The target was the nitrogen regulatory protein PII from Cyanophyceae.

Target sequence: MLQPVKKVEIIVSYLEVPAVLKILKKNSIRGYTVINNVSGSGEHGYSGDDLITNSYIMIICTDLEMAEKLSNAMQPLLKKLGGIFIITDAQWIAH

Starting nanobody, numbered sequentially along the chain: QVQLQESGGGLVQAGGSLRLSCAASGNTSGIKIMGWYRQAPGKEREFVAAITLVGSTDYADSVKGRFTISRDNAKNTVYLQMNSLKPEDTAVYYCASLRSGYWGQGTQVTVSS

Folding the sequences together gives this model.
């Protein structure tokens, strides 16, 4: 059975992953996926410089309220250090 | 528009300690990640440590437990405390503002056996 959820995707420098995971834990979010060694380009650093790589973090939130709570908790970090935070409508297989 | 100046290098006996400093000046508002790199003669420059504005850190495996990076945001200064120094730590140490592309001129650390 498919159920609607909010997919949250976060891209930050690899150095910020522990801080993001601490925010997730503080907000009672226990499920997430981390992909390390992500390359990319943006306003936050050099294009093609592999000395500081990014990490991708995906979280499934059961509703918009949870996703917005996480967004608010992430804003100070993103404002200081940059990065991406996206909320997308999705469906997942409930089991 | 950013100048990075290292200090605190020198000659020290194996097992000793040194504290490196890196002072940033100029338009420092865009400095978010600071790091230390080192280059020994005949070797490639290697990562030593990095720290972000919010205090997140990373270290090369070869220095974990011996070196500590820290920063004083009010002074725009980053420090590298180096303990239990080994002859293999002998190198020129460079301060860098990562992703913004600024580098210091380097400070020599020499560890004698």
């Amino acid at each position: 059975m498919l159920q609607p959820v909010k997919k949250v995707e976060i891209i930050v420098s690899y150095l910020e992953v522990p801080a993001v995971l601490k925010i997730l834990k503080k907000n009672s979010i226990r499920g997430y996926t981390v992909i390390n060694n992500v390359s990319g380009s943006g306003e936050h650093g050099y294009s093609g410089d592999d000395l500081i790589t990014n990490s991708y973090i995906m979280i499934i939130c059961t509703d918009l309220e949870m996703a917005e709570k996480l967004s608010n908790a992430m804003q100070p970090l993103l404002k200081k250090l940059g990065g991406i935070f996206i909320i997308t409508d999705a469906q997942w297989i409930a089991h | 528009q950013v100048q990075l100046q290292e200090s605190g290098g020198g000659l020290v006996q194996a097992g000793g300690s040194l504290r490196l400093s890196c002072a940033a000046s100029g338009n420092t508002s865009g400095i978010k990640i600071m790091g230390w790199y080192r280059q020994a003669p005949g070797k490639e420059r290697e990562f030593v440590a990095a720290i972000t504005l919010v205090g997140s850190t990373d270290y090369a495996d070869s220095v974990k437990g011996r070196f500590t990076i820290s920063r004083d945001n009010a002074k725009n200064t980053v420090y590298l405390q180096m303990n239990s120094l080994k002859p293999e730590d002998t190198a020129v140490y460079y301060c860098a503002s990562l992703r913004s592309g600024y580098w210091g001129q380097g400070t020599q650390v020499t560890v004698s056996s």

All structures and outcomes here were computed, and none was tested at the bench.

The mutant T52S/V54I was predicted to bind about as tightly as its parent, the starting nanobody. In CDR2, serine kept the hydrogen bond to target E16 but gave up threonine's packing against target L15, E16 and L81. I54 still lay against target L81, and touched E16 in place of K80. The parent was kept.

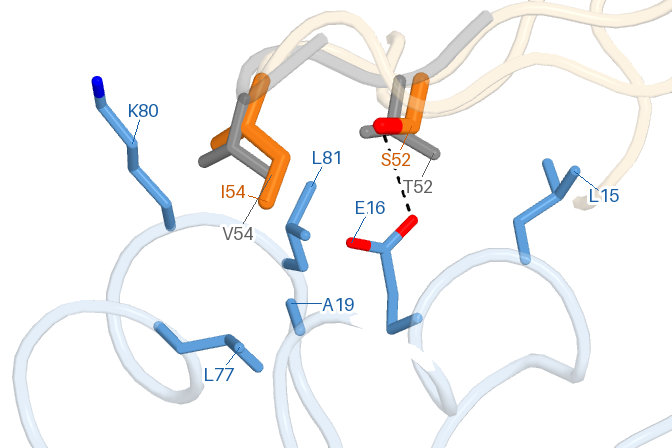
V54I and T52S near target L15, E16, K80 and L81, with old side chains gray, new ones orange and target residues blue. Throughout, dashed lines are the polar contacts of just the one model drawn; only those that persist from model to model count as bonds in the text.

A50V/L98V/S100R/G101D also left the expected affinity essentially unchanged. V50 added target I52 to its contact with L15, and V98 in CDR3 still reached target I52, while neither new charge found a steady partner. Binder I33 lost its packing on target L15, and R99 its packing on target I52, perhaps offsetting the gain. These mutations were not carried forward.

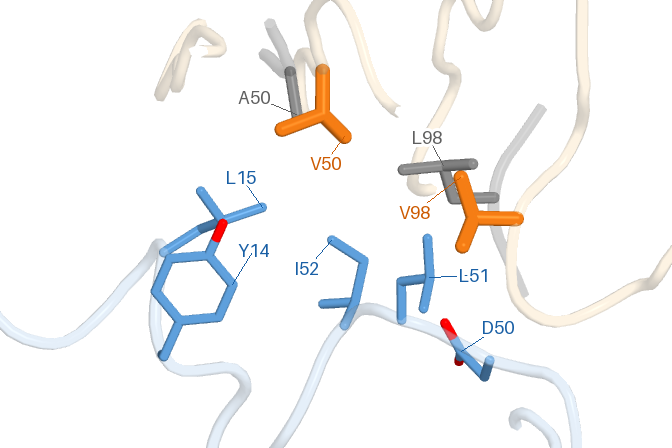
A50V and L98V beside target L15, L51 and I52.

K32E/L53G/L98A/R99H was predicted to bind far more weakly. No reliable complex emerged, so only the parent's contacts offered clues. There, K32 in CDR1 hydrogen-bonded to the backbone of target K80, and R99 in CDR3 to the backbone of target I52 and to N54. Glutamate cannot donate such a bond, histidine lacks arginine's reach, and alanine at 98 offered less surface to target I52.

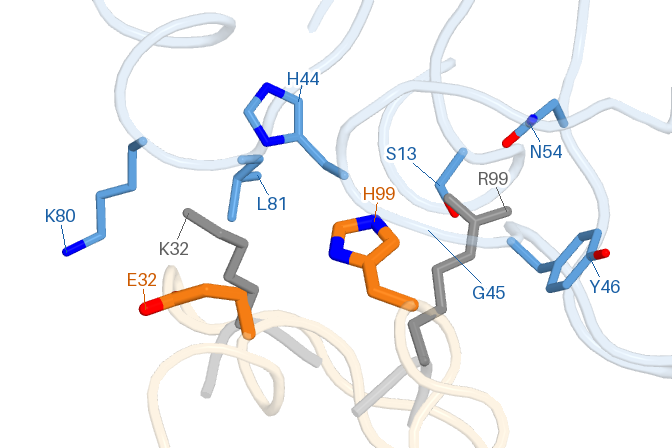
R99H and K32E with target G45, N54, K80 and L81.

With L53V/S56G, predicted binding stayed close to the parent's. V53 packed against target L81, which leucine had only grazed, while glycine removed the hydrogen bond from binder position 56 to target E16. That bond appeared dispensable, at least in this pairing. The parent remained unchanged.

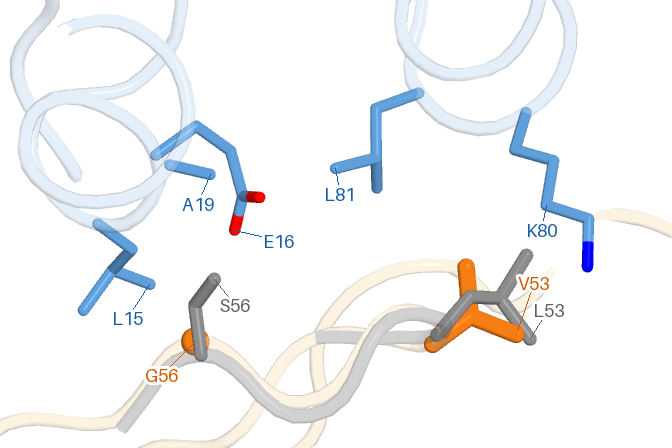
L53V and S56G near target L15, E16 and L81.

K32E/D58Q/R99L/S100L was expected to be a much weaker binder. The model could not place it with confidence. Leucine at 99 had no way to make arginine's hydrogen bonds, and the mutant also altered CDR2's D58, which had packed against and hydrogen-bonded to target Y14. With K32 gone too, the blame could not be assigned.

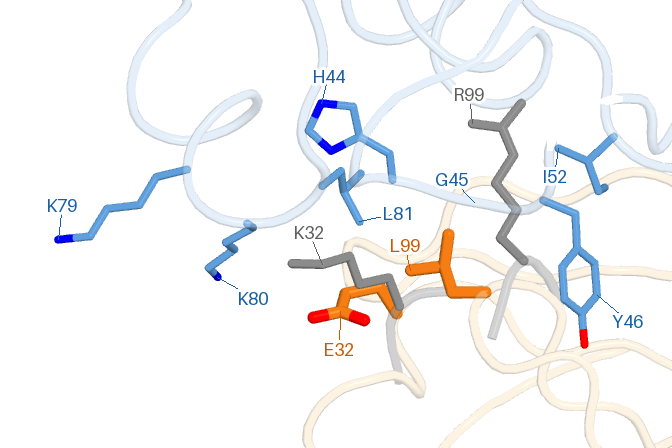
R99L and K32E, overlaid on the parent's pose, with target G45, I52, K80 and L81.

I33N/T57N/S100G/G101S was predicted to bind much more weakly, and its position on the target was uncertain. Of the replaced residues, only I33 in CDR1 had made a firm contact, against target L15. A polar amide beside that leucine was a plausible cause, though the other mutations might have disturbed the loops.

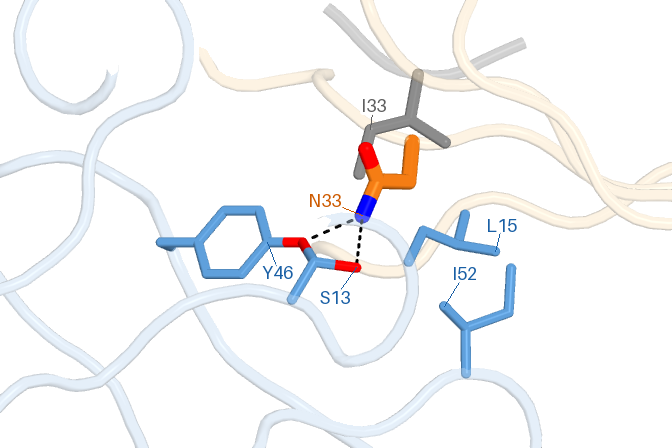
I33N near target L15 and I52.

For A50L/D58E/R99G/G101S, the prediction was again far weaker binding, with no dependable docking. Glycine removed the whole side chain that had reached target G45, I52 and N54. The longer residues at binder positions 50 and 58 may also have fitted poorly against target L15 and Y14.

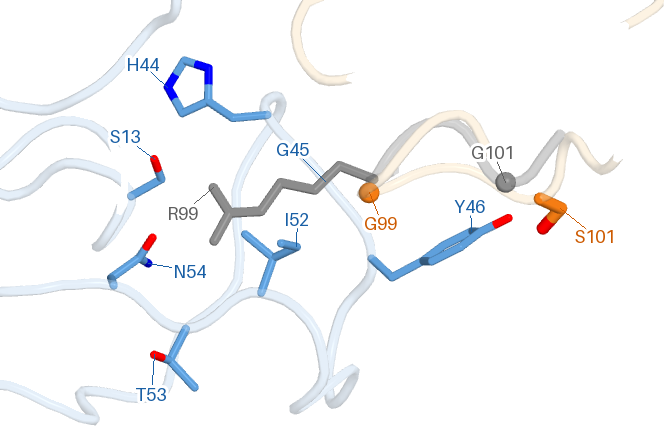
R99G and G101S, overlaid on the parent's pose, with target G45, I52 and N54.

T52D/L98M was predicted to bind more tightly and became the parent. Where leucine had packed only on target I52, M98 lay against both L51 and I52 and formed a backbone-to-backbone hydrogen bond with L51. Its flexible side chain may have let CDR3 settle against this hydrophobic loop. Binder I33 also gained target I52.

D52 was harder to rationalize. It kept target L81, but lost threonine's packing on L15 and hydrogen bond to E16, and put a negative charge near that glutamate. The contacts favored methionine as the explanation, although neither mutation was tested alone.

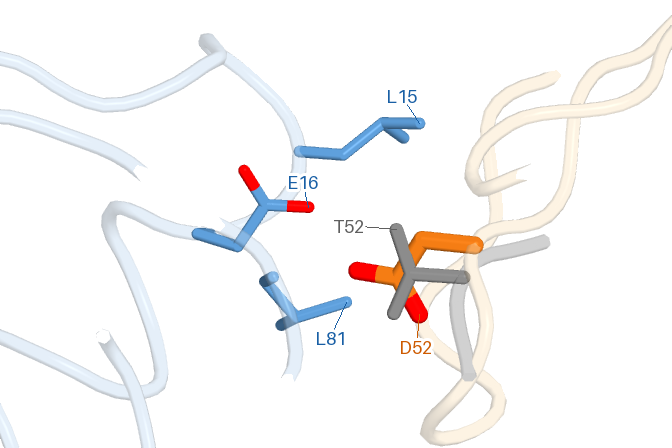
T52D beside target L15, E16 and L81.

R99K/G101H was expected to be a weaker binder than this new parent. R99 had by now formed a salt bridge with target D50, alongside its contacts with I52 and N54. Lysine kept the charge but only brushed the target, suggesting that arginine's broad guanidinium group mattered. H101 hydrogen-bonded to target D49 and packed on L51, replacing glycine's backbone bond to D49, but this apparently did not compensate.

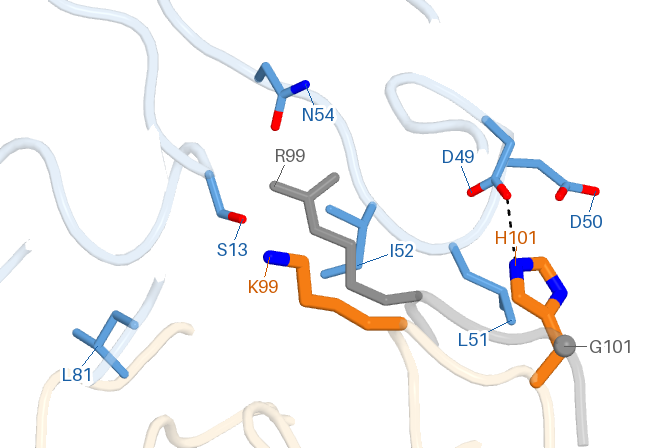
R99K and G101H with target D49, D50, L51, I52 and N54.

L53D/S56F/D58V/R99H was predicted to bind far more weakly and gave no trustworthy complex. Aspartate replaced a leucine that had rested on target K80 and L81, and phenylalanine added bulk beside target L15. Valine could not hydrogen-bond to target Y14, and a mostly neutral histidine was a poor partner for target D50. Any of these could have contributed.

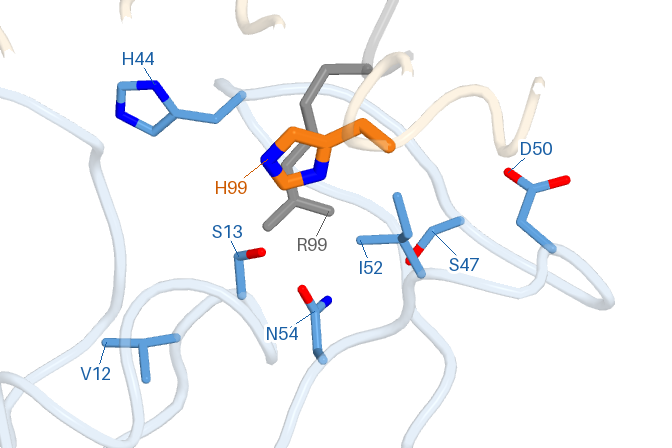
R99H near target D50, I52 and N54.

L53E/A96I/M98R/G101Y was likewise expected to be a much weaker binder, with no clear binding position. It put charges where the parent had hydrophobic packing, at binder 53 against target K80 and L81 and at binder 98 against target L51 and I52. Burying those charges would probably have been costly, and the larger residues at 96 and 101 may have crowded CDR3.

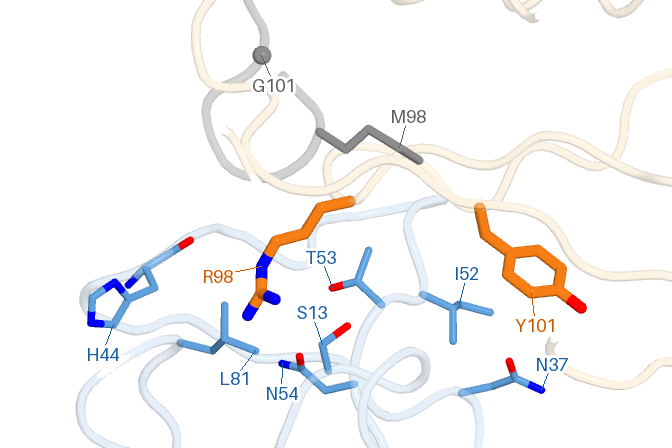
M98R and G101Y with target I52, N54 and L81.

S29R/K32L/V54I/T57Y was expected to be a stronger binder, and all its mutations were carried forward. L32 packed on target L81 as lysine had, perhaps offering a better hydrophobic match. I54 kept target L81 but lost K80, R29 had no steady partner, and Y57 only skimmed target L15. The contacts did not readily explain the improvement.

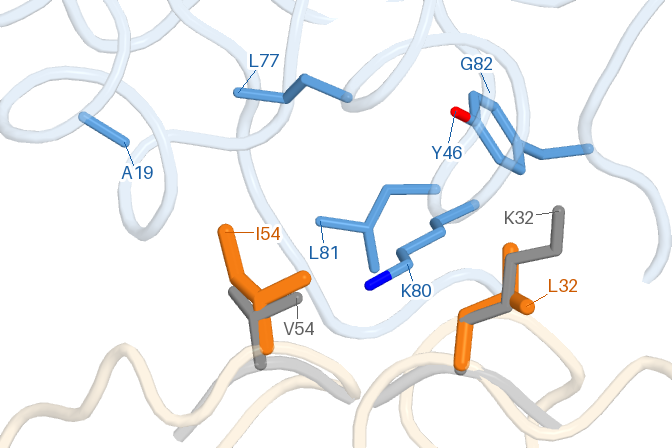
V54I and K32L near target L77, K80 and L81.

S56N/S100G was predicted to bind more tightly still and became the parent in turn. N56 packed on target L15 as serine had, and G100 only grazed target D49 and D50. The clearer changes lay elsewhere: binder R29 formed a salt bridge with target D50 and I54 regained target K80, although I33 left target L15 and L53 left target L81. Glycine's backbone freedom may have helped the loops rearrange, but its effect was not separated from that of N56.

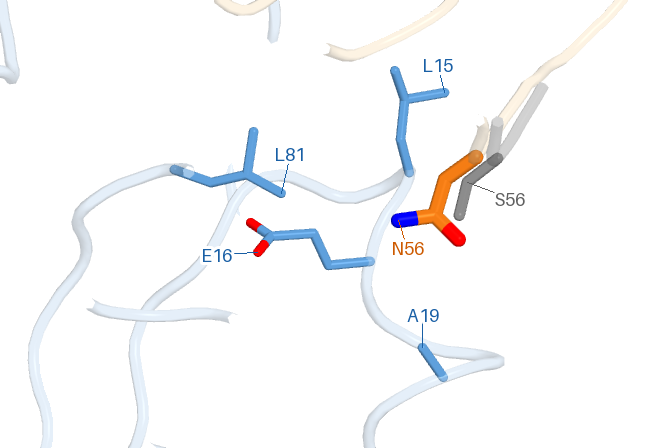
S56N beside target L15, E16 and A19.

N56Q/G101R was predicted to bind much more weakly. The longer glutamine reached target A19 as well as L15, while R101 found no lasting contact. Several hydrophobic contacts returned elsewhere, but binder R29 lost its salt bridge to target D50 and I54 lost target K80. Extra packing did not seem to make up for those losses.

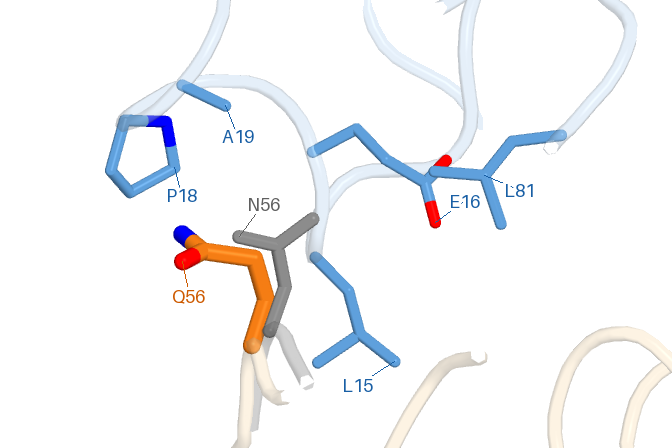
N56Q near target L15, P18 and A19.

I31L/M34L/N56S/Y57I was expected to be a far weaker binder. Binder positions 31 and 34 made no steady target contact before or after, position 57 stayed marginal, and S56 loosened the contact with target L15. The bridge from binder R29 to target D50 vanished again, as did R99's packing on target Y46. The conservative CDR1 mutations may have acted indirectly, by reshaping the loop that carried R29.

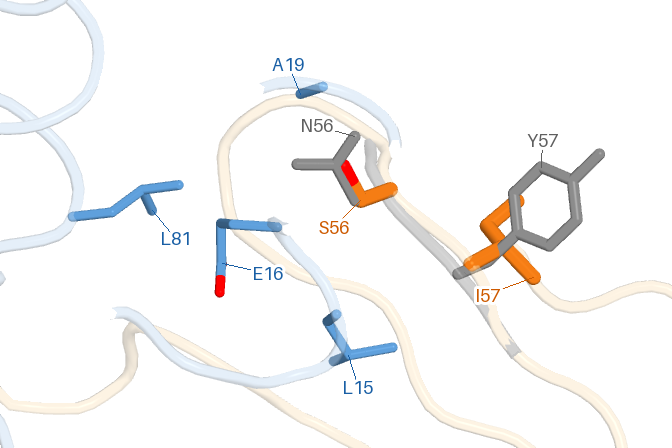
N56S and Y57I near target L15 and E16.

D52W/I54V/N56E/A96V was predicted to bind far more weakly, and the model settled on no convincing complex. Tryptophan may have been too large for the spot beside target L81, and glutamate at 56 added negative charge near target E16. Valine also shortened I54, which in the parent spanned target L77, K80 and L81.

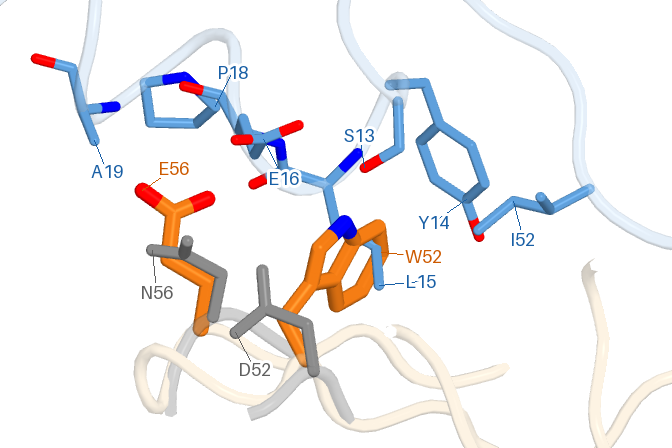
D52W and N56E, overlaid on the parent's pose, with target Y14, L15 and E16.

For A50I/R99K, much weaker binding was predicted. I50 packed on target Y14 and L15, but lysine again failed to reproduce arginine's contacts, losing target Y46, D50, I52 and N54. Binder R29 also lost its salt bridge, D52 its packing on target L81, and M98 its backbone bond to target L51. The disruption thus spread well beyond the mutated sites.

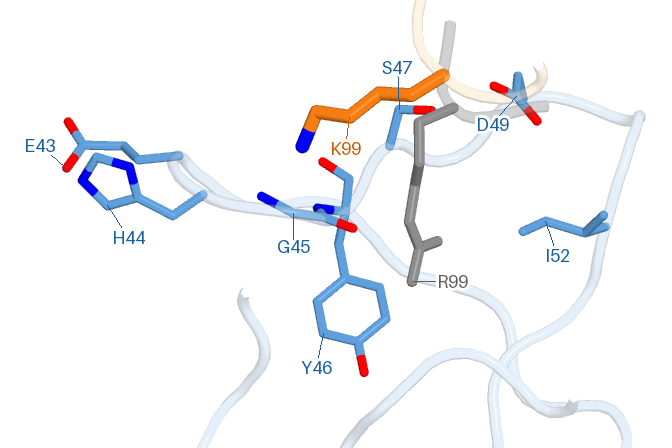
R99K near target H44, Y46, S47, D49 and I52.

A50S/R99H was also expected to be a much weaker binder and could not be docked reliably. Binder A50 had hardly touched target L15, and serine was a small change. The likelier cause was therefore the loss of R99, with its salt bridge to target D50 and hydrogen bond to N54.

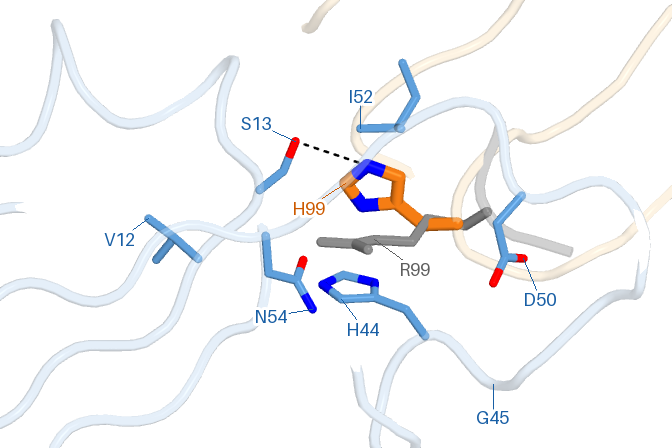
R99H with target D50, I52 and N54.

I51W/D52G/Y57S/G100N was predicted to bind far more weakly. G52 lost target L81, S57 made no steady contact, and W51 and N100 barely reached the target. Binder I54 came away from target K80 and L81, and R29 from target D50, despite new packing that included N56 on target P18. A bulky tryptophan next to a flexible glycine may have distorted CDR2.

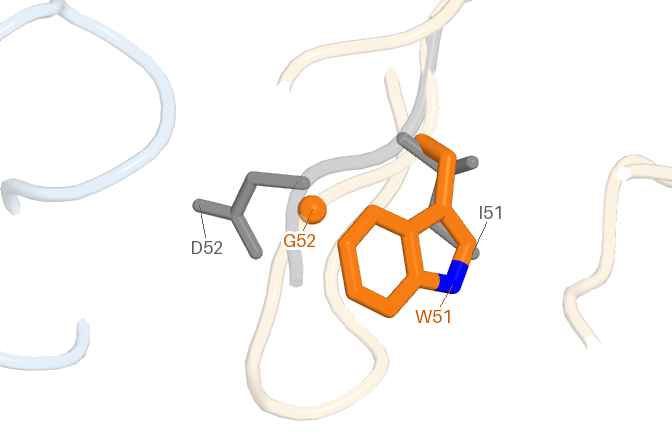
D52G and I51W, with the parent overlaid on the mutant's pose and no target residue near enough to draw.

The best design came from the S56N/S100G step and carried S29R, K32L, T52D, V54I, S56N, T57Y, L98M and S100G. It had a confidently modelled interface and was predicted to bind far more tightly than the starting nanobody.

Final sequence: QVQLQESGGGLVQAGGSLRLSCAASGNTRGILIMGWYRQAPGKEREFVAAIDLIGNYDYADSVKGRFTISRDNAKNTVYLQMNSLKPEDTAVYYCASMRGGYWGQGTQVTVSS

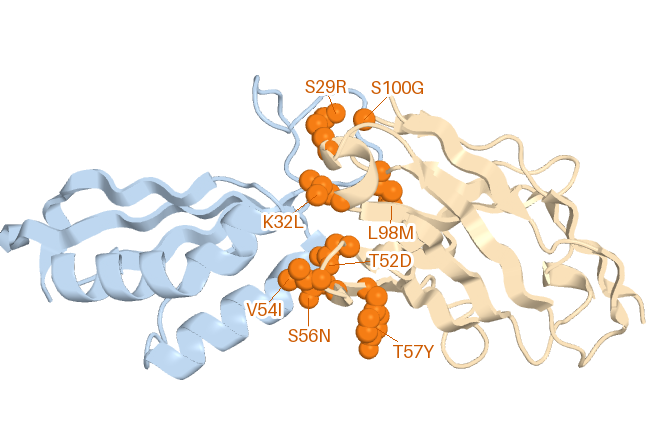
The final complex, with the target pale blue, the binder pale orange and side chains that differ from the start as orange spheres.

On the target's loop, the predictions favored arginine at binder 99, packing on Y46 and I52, pairing with D50 and hydrogen-bonding to N54. Every mutant that replaced it was predicted to be weaker, even with lysine, although each carried other mutations. They also favored an arginine at binder 29 positioned to reach target G45 and D50. Target L51 and I52 suited hydrophobic partners: methionine at 98, with its backbone bond to L51, supported by binder I33 and framework W103.

On the target's helices, the predictions favored aliphatic residues at binder 32 and 54, with L32 against target L81 and I54 across L77, K80 and L81. Modest polar side chains completed the site, with binder D52 against target L81, N56 against L15 and D58 hydrogen-bonded to Y14. Glycines at binder 100 and 101 were also part of the best design.

The changes to avoid, all inferred from combined mutations, were acidic residues at binder 32 or 53, a polar residue at 33, a charge at 98, and bulk at 51, 52 or 56. Even mild changes away from the contacts called for caution, since added packing did not rescue predicted binding in mutants that lost a salt bridge to target D50.